Designing a minibinder against a Porticoccaceae thioesterase

The target is a thioesterase from a Porticoccaceae bacterium, possibly a single domain of the full protein. Its binding site spans helices bearing both acidic and hydrophobic side chains, the neighboring strands and a few loop residues.

Target sequence: MLVKKKLITESHIDFNQHVSEDAFYSIAIECFQEILHEYGIFKLIFEVNVAPIIFDTQIQFKREVFLGDNVELNINVIPTSPDMRKFQRIIKFFNADSSEAAALLSNGAFFDLKKRRVISPPDEVVMSFTRSGLVGE

The starting binder has 76 residues and meets the site with its first and third helices.

Starting sequence: MSKAKRGARRIAKYEKWLGLTKEEVEKAYEKAMRLAEENFRKAKEKGEKPGPVALLIMFEVYLFQFLAEALEKKRS

This is the structural model for those sequences.
Amino acid sequence: MLVKKKLITESHIDFNQHVSEDAFYSIAIECFQEILHEYGIFKLIFEVNVAPIIFDTQIQFKREVFLGDNVELNINVIPTSPDMRKFQRIIKFFNADSSEAAALLSNGAFFDLKKRRVISPPDEVVMSFTRSGLVGE
Amino acid sequence: MSKAKRGARRIAKYEKWLGLTKEEVEKAYEKAMRLAEENFRKAKEKGEKPGPVALLIMFEVYLFQFLAEALEKKRS
């Protein structure tokens, strides 16, 4: 599990001054990709042409998030097959008071970007996810 | 306007992270969005009820494919 802090800005707010459903997803993707970059995984994905992709996401809203709020994202990848070909990605948003504001529960798989098919990821990719802490024990 | 600012930030990150030009990243971004919007529309026409994030999910898959394609052309 990895933690990322994010300040909520005007780009994340709808006409009701709340973080919208698509904004929660966009923030989650932004933070996830920043973590992948920080750990060298983003570069590795394009070196081997194998990337984690999401097929669906369920979003659970518990508390509103507003402009200027500082939120903390907890990001965890849970393998759902022995070779890590398939996985669940859980991203939880926490307000400054440590209350859970939202959770994004996503199902995904590793994808061969050239052949456009699900693939068992190379060992180097699996190791990068475990060494970073994205995949917990 | 808010979505345009988020898009510009992502494009700048991919330029930096992948060593692609702004134009190369913008082209991949535009192609991915166009395909995602087409597939989202087709799903609705078939009577499916895709949620608000379904478009973003489709877009992300296509984006990485087109970014990979751009990198391959640059290296060849």
């Amino acid at each position: 599990m990895l933690v990322k802090k994010k300040l909520i800005t005007e780009s994340h707010i709808d006409f009701n001054q709340h973080v919208s459903e698509d904004a929660f997803y966009s923030i989650a993707i932004e933070c996830f990709q920043e973590i992948l970059h920080e750990y060298g995984i983003f570069k590795l994905i394009f070196e081997v042409n194998v990337a984690p992709i999401i097929f669906d996401t369920q979003i659970q809203f518990k508390r509103e998030v507003f402009l200027g709020d500082n939120v903390e994202l907890n990001i965890n990848v849970i393998p759902t097959s022995p070779d890590m070909r398939k996985f669940q990605r859980i991203i939880k948003f926490f307000n400054a008071d440590s209350s859970e504001a939202a959770a994004l529960l996503s199902n995904g798989a590793f994808f061969d970007l050239k052949k456009r098919r699900v693939i068992s990821p190379p060992d180097e990719v699996v190791m990068s996810f475990t060494r970073s802490g994205l995949v917990g024990e | 306007m808010s979505k345009a600012k988020r898009g510009a930030r992502r494009i700048a990150k991919y330029e930096k992270w992948l060593g692609l030009t702004k134009e190369e990243v913008e082209k991949a971004y535009e192609k991915a969005m166009r395909l995602a919007e087409e597939n989202f529309r087709k799903a609705k026409e078939k009577g499916e009820k895709p949620g608000p994030v379904a478009l973003l999910i489709m877009f992300e898959v296509y984006l990485f494919q087109f970014l990979a394609e751009a990198l391959e052309k640059k290296r060849s």

Every structure and binding outcome here comes from prediction rather than experiment. Each trial mutates the parent sequence, meaning the best design so far, and is compared with it. Mutations are always in the binder.

Trial 1. Leu18→Ile alters a helix 1 residue resting on target Phe42 and Phe46, and Glu72→Ile removes helix 3's salt bridge to target Lys114. Predicted affinity decreases sharply, and no reliable pose emerges. Isoleucine cannot pair with lysine, and its branching may fit the phenylalanines poorly.

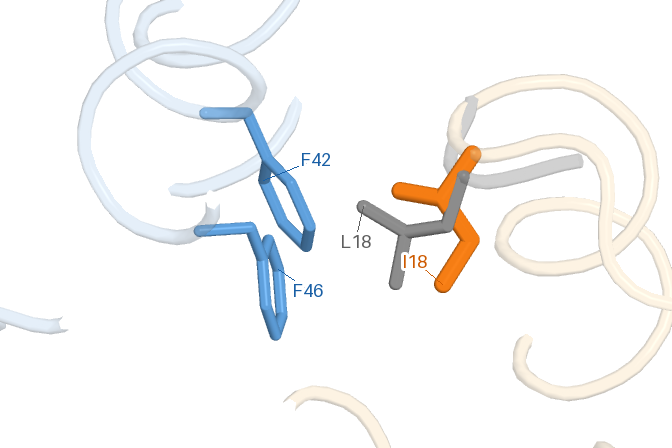
Leu18→Ile beside target Phe42 and Phe46, with the old side chain gray, the new one orange and target residues blue. Dashes in these pictures mark polar contacts in a single prediction; some don't hold up in repeat predictions, and the text doesn't count them.

Trial 2. In helix 1, Lys13→Arg changes the partner of target Glu30 and Glu34, while Trp17→Glu removes a ring lying against target Gln33, Glu34, His37 and Phe42. The result is a large predicted loss. Arg13 contacts target His37 instead of forming salt bridges, and Glu17 retains only His37 and Phe42. An acid probably substitutes poorly for a broad ring near acidic neighbors.

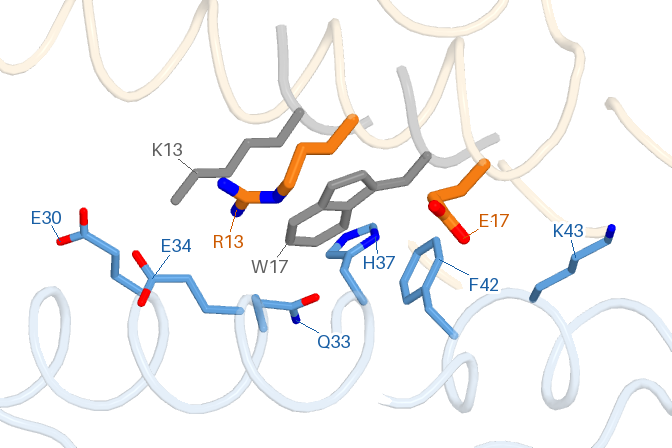
Trp17→Glu and Lys13→Arg near target Glu30, Glu34, His37 and Phe42.

Trial 3. Arg6→Asn, Arg10→Glu, Tyr14→Glu and Glu72→Gln come together. Arg6 bonds to target Ser11 and Asp22, Arg10 grazes target Ile29 and Gln33, Tyr14 engages target Gln33 and Phe42, and Glu72 pairs with target Lys114. The set is predicted to weaken binding greatly, leaving the placement uncertain. Making helix 1 more negative plausibly clashes with the acidic surface opposite.

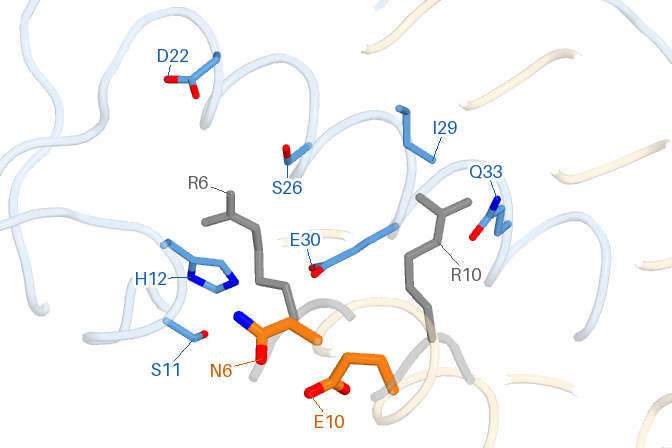
Arg6→Asn and Arg10→Glu near target Ser11, Asp22, Ser26 and Glu30.

Trial 4. Arg6→Leu, Tyr14→Asp and Leu18→Arg replace helix 1's contacts with target Ser11, Asp22, Gln33, Phe42 and Phe46. Tyr62→Glu changes a helix 3 residue that brushes target Arg116. A steep predicted loss follows, without a dependable pose. Leucine cannot reproduce arginine's polar bonds, and charges likely suit the phenylalanine patch badly.

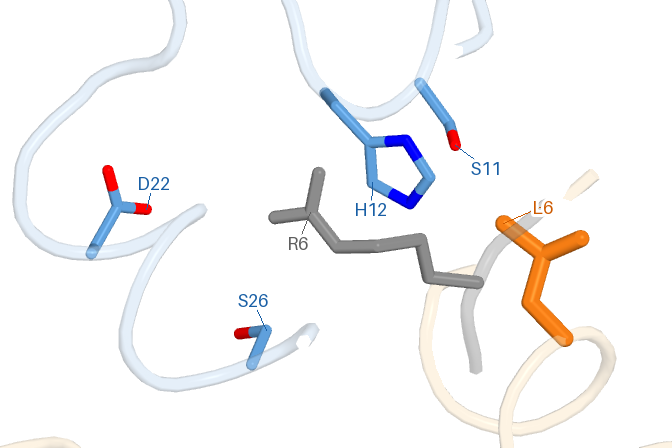
Arg6→Leu, overlaid on the parent's pose, near target Ser11, His12, Asp22 and Ser26.

Trial 5. Ser2→His and Arg9→Asn alter contacts with target Ser11. In helix 3, Val53→Asn and Leu56→Ile change residues lying on target Tyr25 and, respectively, Glu21 and Asp22. Predicted affinity falls substantially. The binder shifts, Asn53 hydrogen-bonds to the backbone of target Phe55, and the other new residues find no stable partner. That bond apparently cannot compensate for the lost packing and Ser11 contacts.

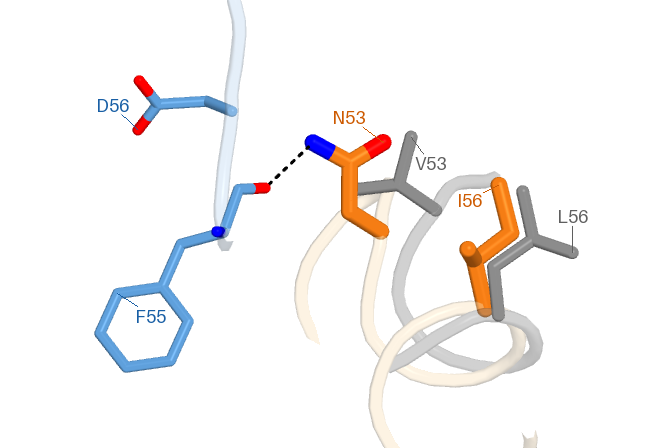
Val53→Asn and Leu56→Ile near target Phe55 and Asp56, with the parent overlaid on the new pose.

Trial 6. Leu56→Val shortens the side chain on target Asp22 and Tyr25, and Phe64→Ala removes a helix 3 ring touching target Gln33, Phe42, Phe46 and Ala51. Predicted affinity is essentially unchanged, and the parent stays. Both new residues barely reach the target, while binder Glu60 gains contact with target Ile29. The contacts do not explain why so much lost packing costs so little.

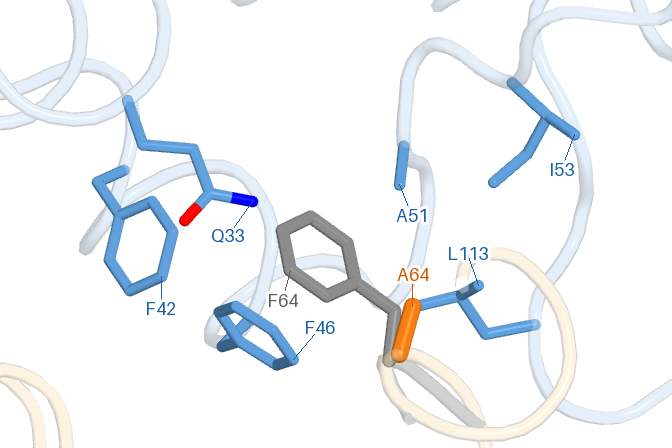
Phe64→Ala near target Gln33, Phe42, Phe46 and Ala51.

Trial 7. Tyr14→Trp and Phe64→Trp enlarge two rings that both contact target Gln33 and Phe42. This is predicted to weaken binding markedly. Trp14 lies on target Phe42 and Phe46 without the Gln33 hydrogen bond, and Trp64 meets target Phe42, Ala51 and Pro52. Helix 1 loses contacts with target Ser11 and Asp22, suggesting that the added bulk unseats it.

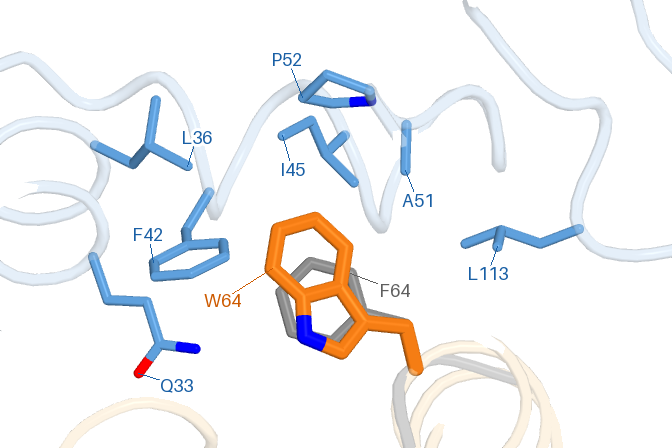
Phe64→Trp near target Gln33, Phe42, Ala51 and Pro52.

Trial 8. Lys13→His replaces the partner of target Glu30 and Glu34. Along helix 3, Pro52→Ala, Val53→Leu and Leu71→Ala change residues that respectively graze target Glu21, rest on Glu21 and Tyr25, and touch Phe46. The predicted loss is large, with no trustworthy pose. Mostly neutral histidine probably cannot sustain the salt bridges, though the other mutations may contribute.

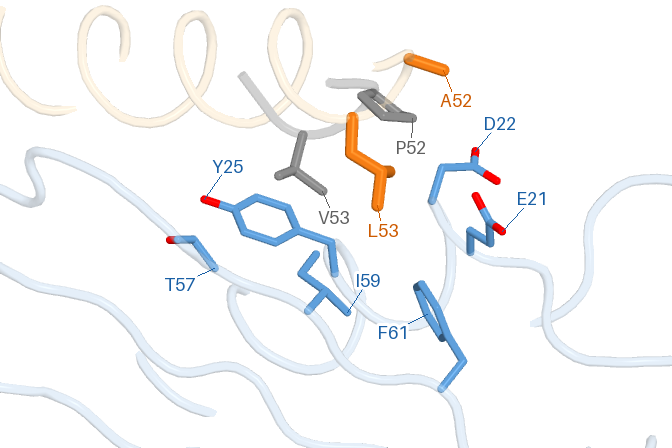
Val53→Leu and Pro52→Ala near target Glu21, Asp22, Tyr25 and Ile59.

Trial 9. Pro52→Lys, Val61→Ala, Phe64→Tyr and Leu71→Val all fall in helix 3. The old residues respectively skim target Glu21, touch Ile53, lie among Gln33, Phe42, Phe46 and Ala51, and rest on Phe46. Predicted affinity increases, and this becomes the parent sequence. Lys52 lies against target Asp22, while Tyr64 hydrogen-bonds to target Gln33 and extends its packing to Ile53 and Leu113. Ala61 and Val71 make only light contact. Lysine near an acid and a hydroxyl near an amide are both plausible benefits, but neither is tested alone.

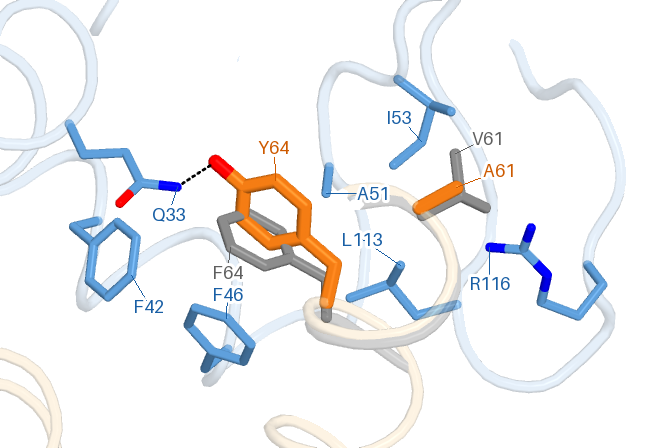
Phe64→Tyr and Val61→Ala near target Gln33, Phe42, Phe46, Ile53 and Leu113.

Trial 10. Arg9→Thr removes bonds to target Ser11, His12 and Glu30. Tyr14→Ser and Tyr64→His replace rings that engage target Gln33 and Phe42, and Glu72→Tyr removes the charge facing target Lys114. Predicted affinity drops steeply, and the binder has no convincing placement. Disturbing both helices at once probably strips away too much packing and charge pairing.

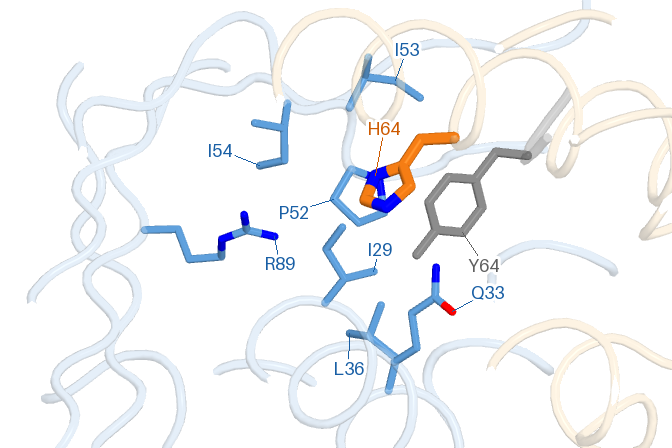
Tyr64→His near target Ile29, Gln33, Pro52 and Ile53.

Trial 11. Glu60→Lys, Leu67→Ala, Glu72→Leu and Arg75→Tyr run along helix 3. Glu60 touches target Ile29, Leu67 covers target Phe46, Glu72 pairs with target Lys114, and Arg75 brushes target Phe46 and Glu47. They bring a large predicted loss and no reliable pose. Uncovering the phenylalanine while breaking the salt bridge may loosen this end of the helix.

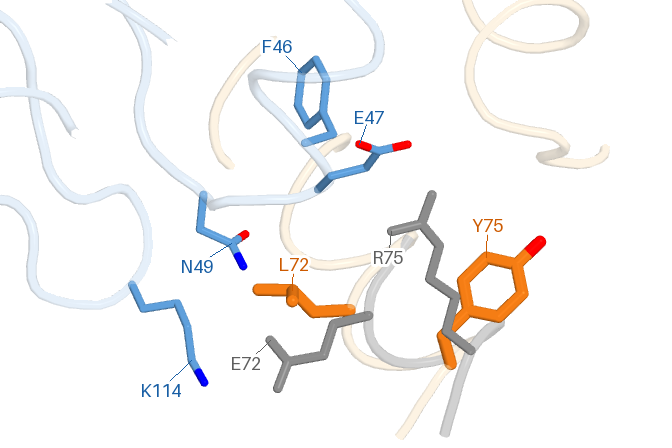
Arg75→Tyr and Glu72→Leu, overlaid on the parent's pose, near target Phe46, Glu47 and Lys114.

Trial 12. Val25→Ala in helix 2 and Gly51→Asn in the loop before helix 3 change residues with no lasting target contact. The pair yields a predicted gain and is carried forward as the parent sequence. Ala25 stays off the interface, and Asn51 merely grazes target Glu21. Elsewhere, binder Val53 reaches target Ile59, Leu56 meets target Ser26, and Glu60 hydrogen-bonds to target Tyr25, although Tyr64 leaves target Phe42. The benefit may be indirect, through a reseating of helix 3.

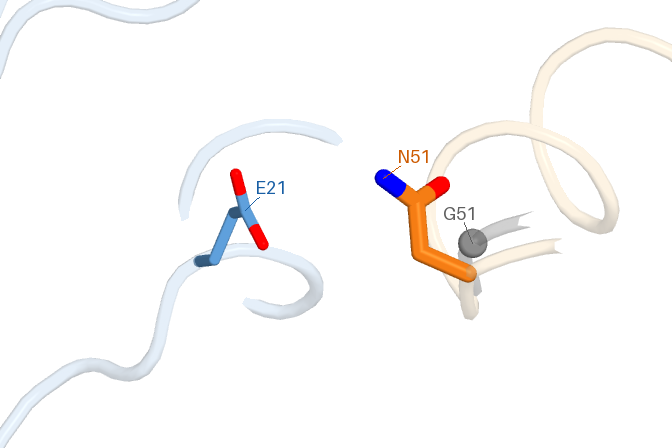
Gly51→Asn beside target Glu21.

Trial 13. Lys52→Arg changes the residue on target Asp22, and Glu60→Asn replaces one bonded to target Tyr25 and Arg89. Tyr64→Arg removes a ring among target Ile45, Ala51, Ile53 and Leu113, while Gln65→Ile removes a hydrogen bond to Leu113's backbone. Binding is predicted to weaken greatly. Arg52 gains a salt bridge to target Asp22, Arg64 bonds to target Pro52's backbone, and Ile65 touches target Arg116, but Asn60 keeps only target Ile29. Losing the glutamate's bonds and placing a charge in hydrophobic surroundings likely outweigh the additions.

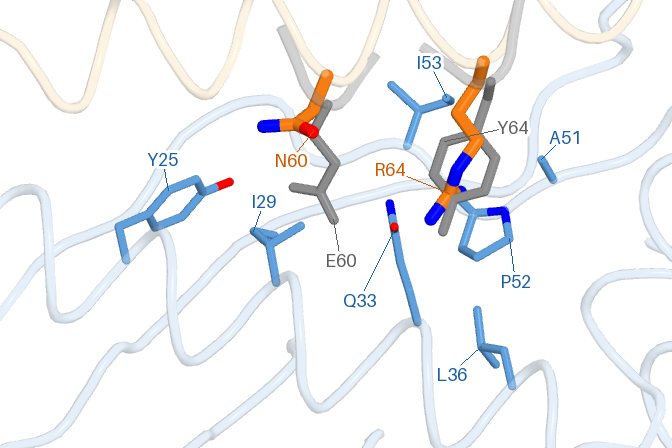
Tyr64→Arg and Glu60→Asn near target Tyr25, Ile29, Pro52 and Ile53.

Trial 14. In helix 3, Phe66→Tyr alters a residue off the interface, and Ala68→Gly removes a methyl group touching target Phe46 and Leu113. Predicted affinity holds about level, so the parent is retained. Tyr66 finds no partner, Gly68 just skims target Phe46, and binder Tyr64 loses target Leu113. These small contacts seem dispensable.

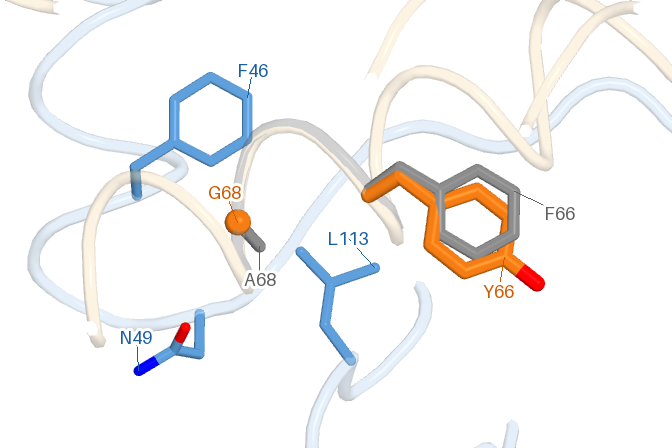
Ala68→Gly and Phe66→Tyr near target Phe46, Asn49 and Leu113.

Trial 15. Trp17→Thr removes the ring spanning target Gln33, Glu34, His37 and Phe42, and Glu60→Tyr replaces the partner of target Tyr25 and Arg89. A large predicted loss results. Thr17 still hydrogen-bonds to target His37 and touches Lys43, while Tyr60 contacts only target Ile29. Tryptophan's breadth may matter more than its hydrogen bond, but the simultaneous loss of Glu60's bonds prevents a firm attribution.

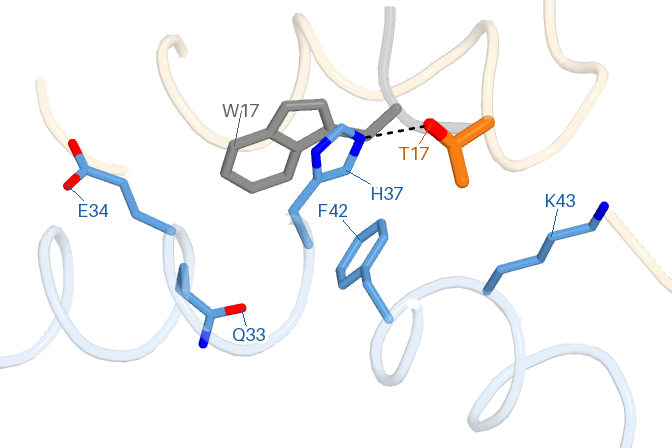
Trp17→Thr near target Gln33, Glu34, His37, Phe42 and Lys43.

Trial 16. Arg9→Glu reverses a charge bonded to target Ser11 and Glu30, and Arg10→Tyr replaces a residue now hydrogen-bonded to target Ser26. There is little predicted change, and the parent stands. Glu9 sits near the like-charged target Glu30, Tyr10 rests on target Ile29, and binder Lys13 packs against target Glu34. The new packing may offset the lost bonds, or these arginines may contribute little.

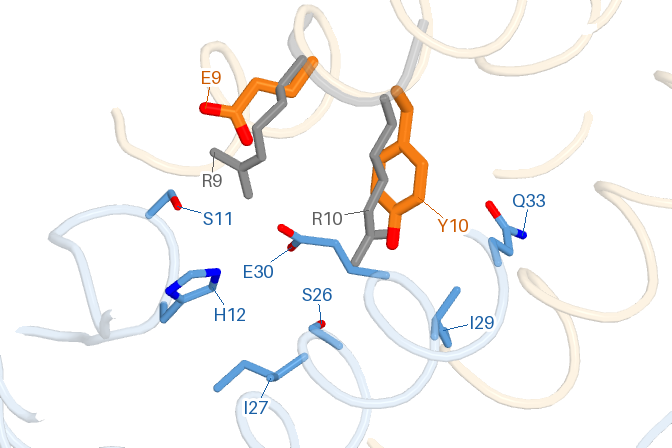
Arg10→Tyr and Arg9→Glu near target Ser11, Ser26, Ile29 and Glu30.

Trial 17. Leu18→Asp and Val71→Ala change residues on target Phe46, with Leu18 also covering Phe42. Asn51→Ser alters the light contact with target Glu21, and Tyr64→Leu replaces the ring near target Ala51 and Ile53. Predicted affinity decreases heavily. Asp18 leaves the phenylalanines for target Lys43, Ser51 has no partner, and helix 1 loses bonds to target Ser11. Leu64 and Ala71 still find hydrophobic contacts, making the charge at position 18 the likeliest cause.

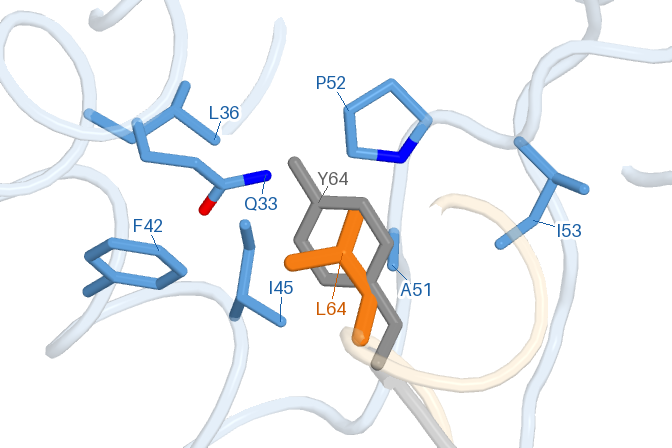
Tyr64→Leu near target Phe42, Ala51, Pro52 and Ile53.

Trial 18. Lys46→Glu in helix 2 and Ala54→Ser in helix 3 affect residues without steady target partners. Predicted binding is much the same, and the parent is kept. Neither replacement engages the target, which probably explains why even a charge reversal is tolerated.

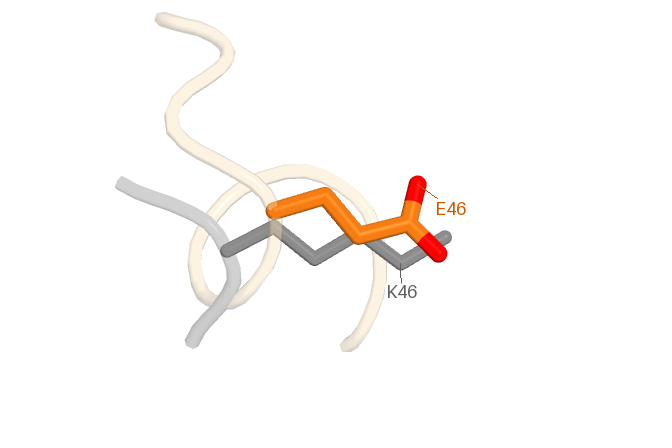
Lys46→Glu, with no target residue near enough to show.

Trial 19. Arg6→Lys and Arg9→Phe replace residues bonded to target Ser11 and, respectively, Asp14 and Glu30. Leu18→Gln changes the contact with target Phe42 and Phe46, and Val53→Gln the one with target Glu21, Tyr25 and Ile59. The combination is predicted to weaken binding severely, and no credible pose remains. Polar amides probably fit poorly where two hydrophobic side chains sat.

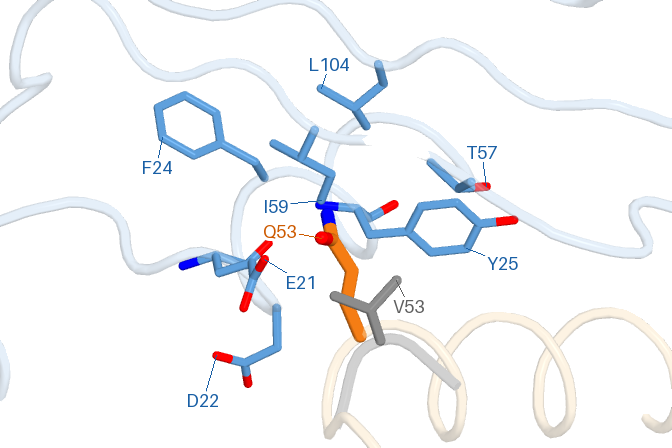
Val53→Gln, overlaid on the parent's pose, near target Glu21, Tyr25 and Ile59.

The best design overall comes from trial 12, combining Val25→Ala and Gly51→Asn with the earlier Pro52→Lys, Val61→Ala, Phe64→Tyr and Leu71→Val. It has a confidently modelled interface and a predicted gain over the start.

Final sequence: MSKAKRGARRIAKYEKWLGLTKEEAEKAYEKAMRLAEENFRKAKEKGEKPNKVALLIMFEAYLYQFLAEAVEKKRS

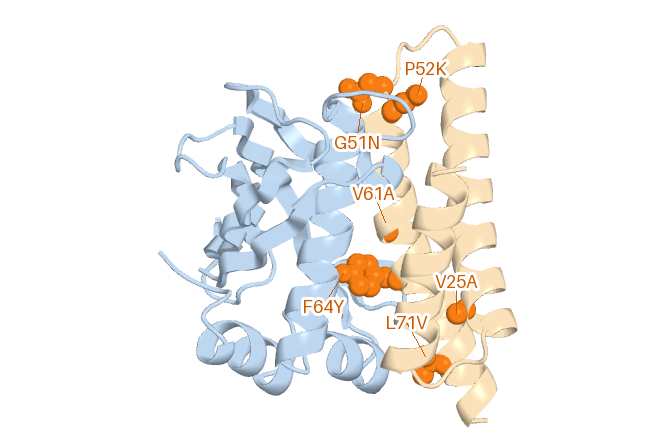
The final complex, with the target pale blue, the binder pale orange and side chains that differ from the start as orange spheres.

The predictions favor covering this target's hydrophobic patches and matching the charges around them, although grouped mutations leave each position's share uncertain. On binder helix 1, they favor Tyr14, a broad Trp17 and a nonpolar Leu18 against target Gln33, His37, Phe42 and Phe46. Arg6 supplies bonds to target Ser11 and Asp14, and Lys13 pairs with target Glu30 and Glu34. Binder positions 9 and 10 appear more flexible.

On helix 3, they favor a compact, hydrophobic Val53 by target Tyr25 and Ile59, Glu60 facing target Tyr25 and Arg89, and Glu72 facing target Lys114. Binder Ile57, never varied, packs against the target's strand, and Leu67 and Val71 help cover target Phe46. Tyrosine suits binder position 64, though alanine is tolerated there in one pairing.

The predictions argue against charged or polar replacements at binder positions 18 and 53, acids or small residues at 14 and 17, enlarging both rings at 14 and 64, and giving up the acids at 60 and 72.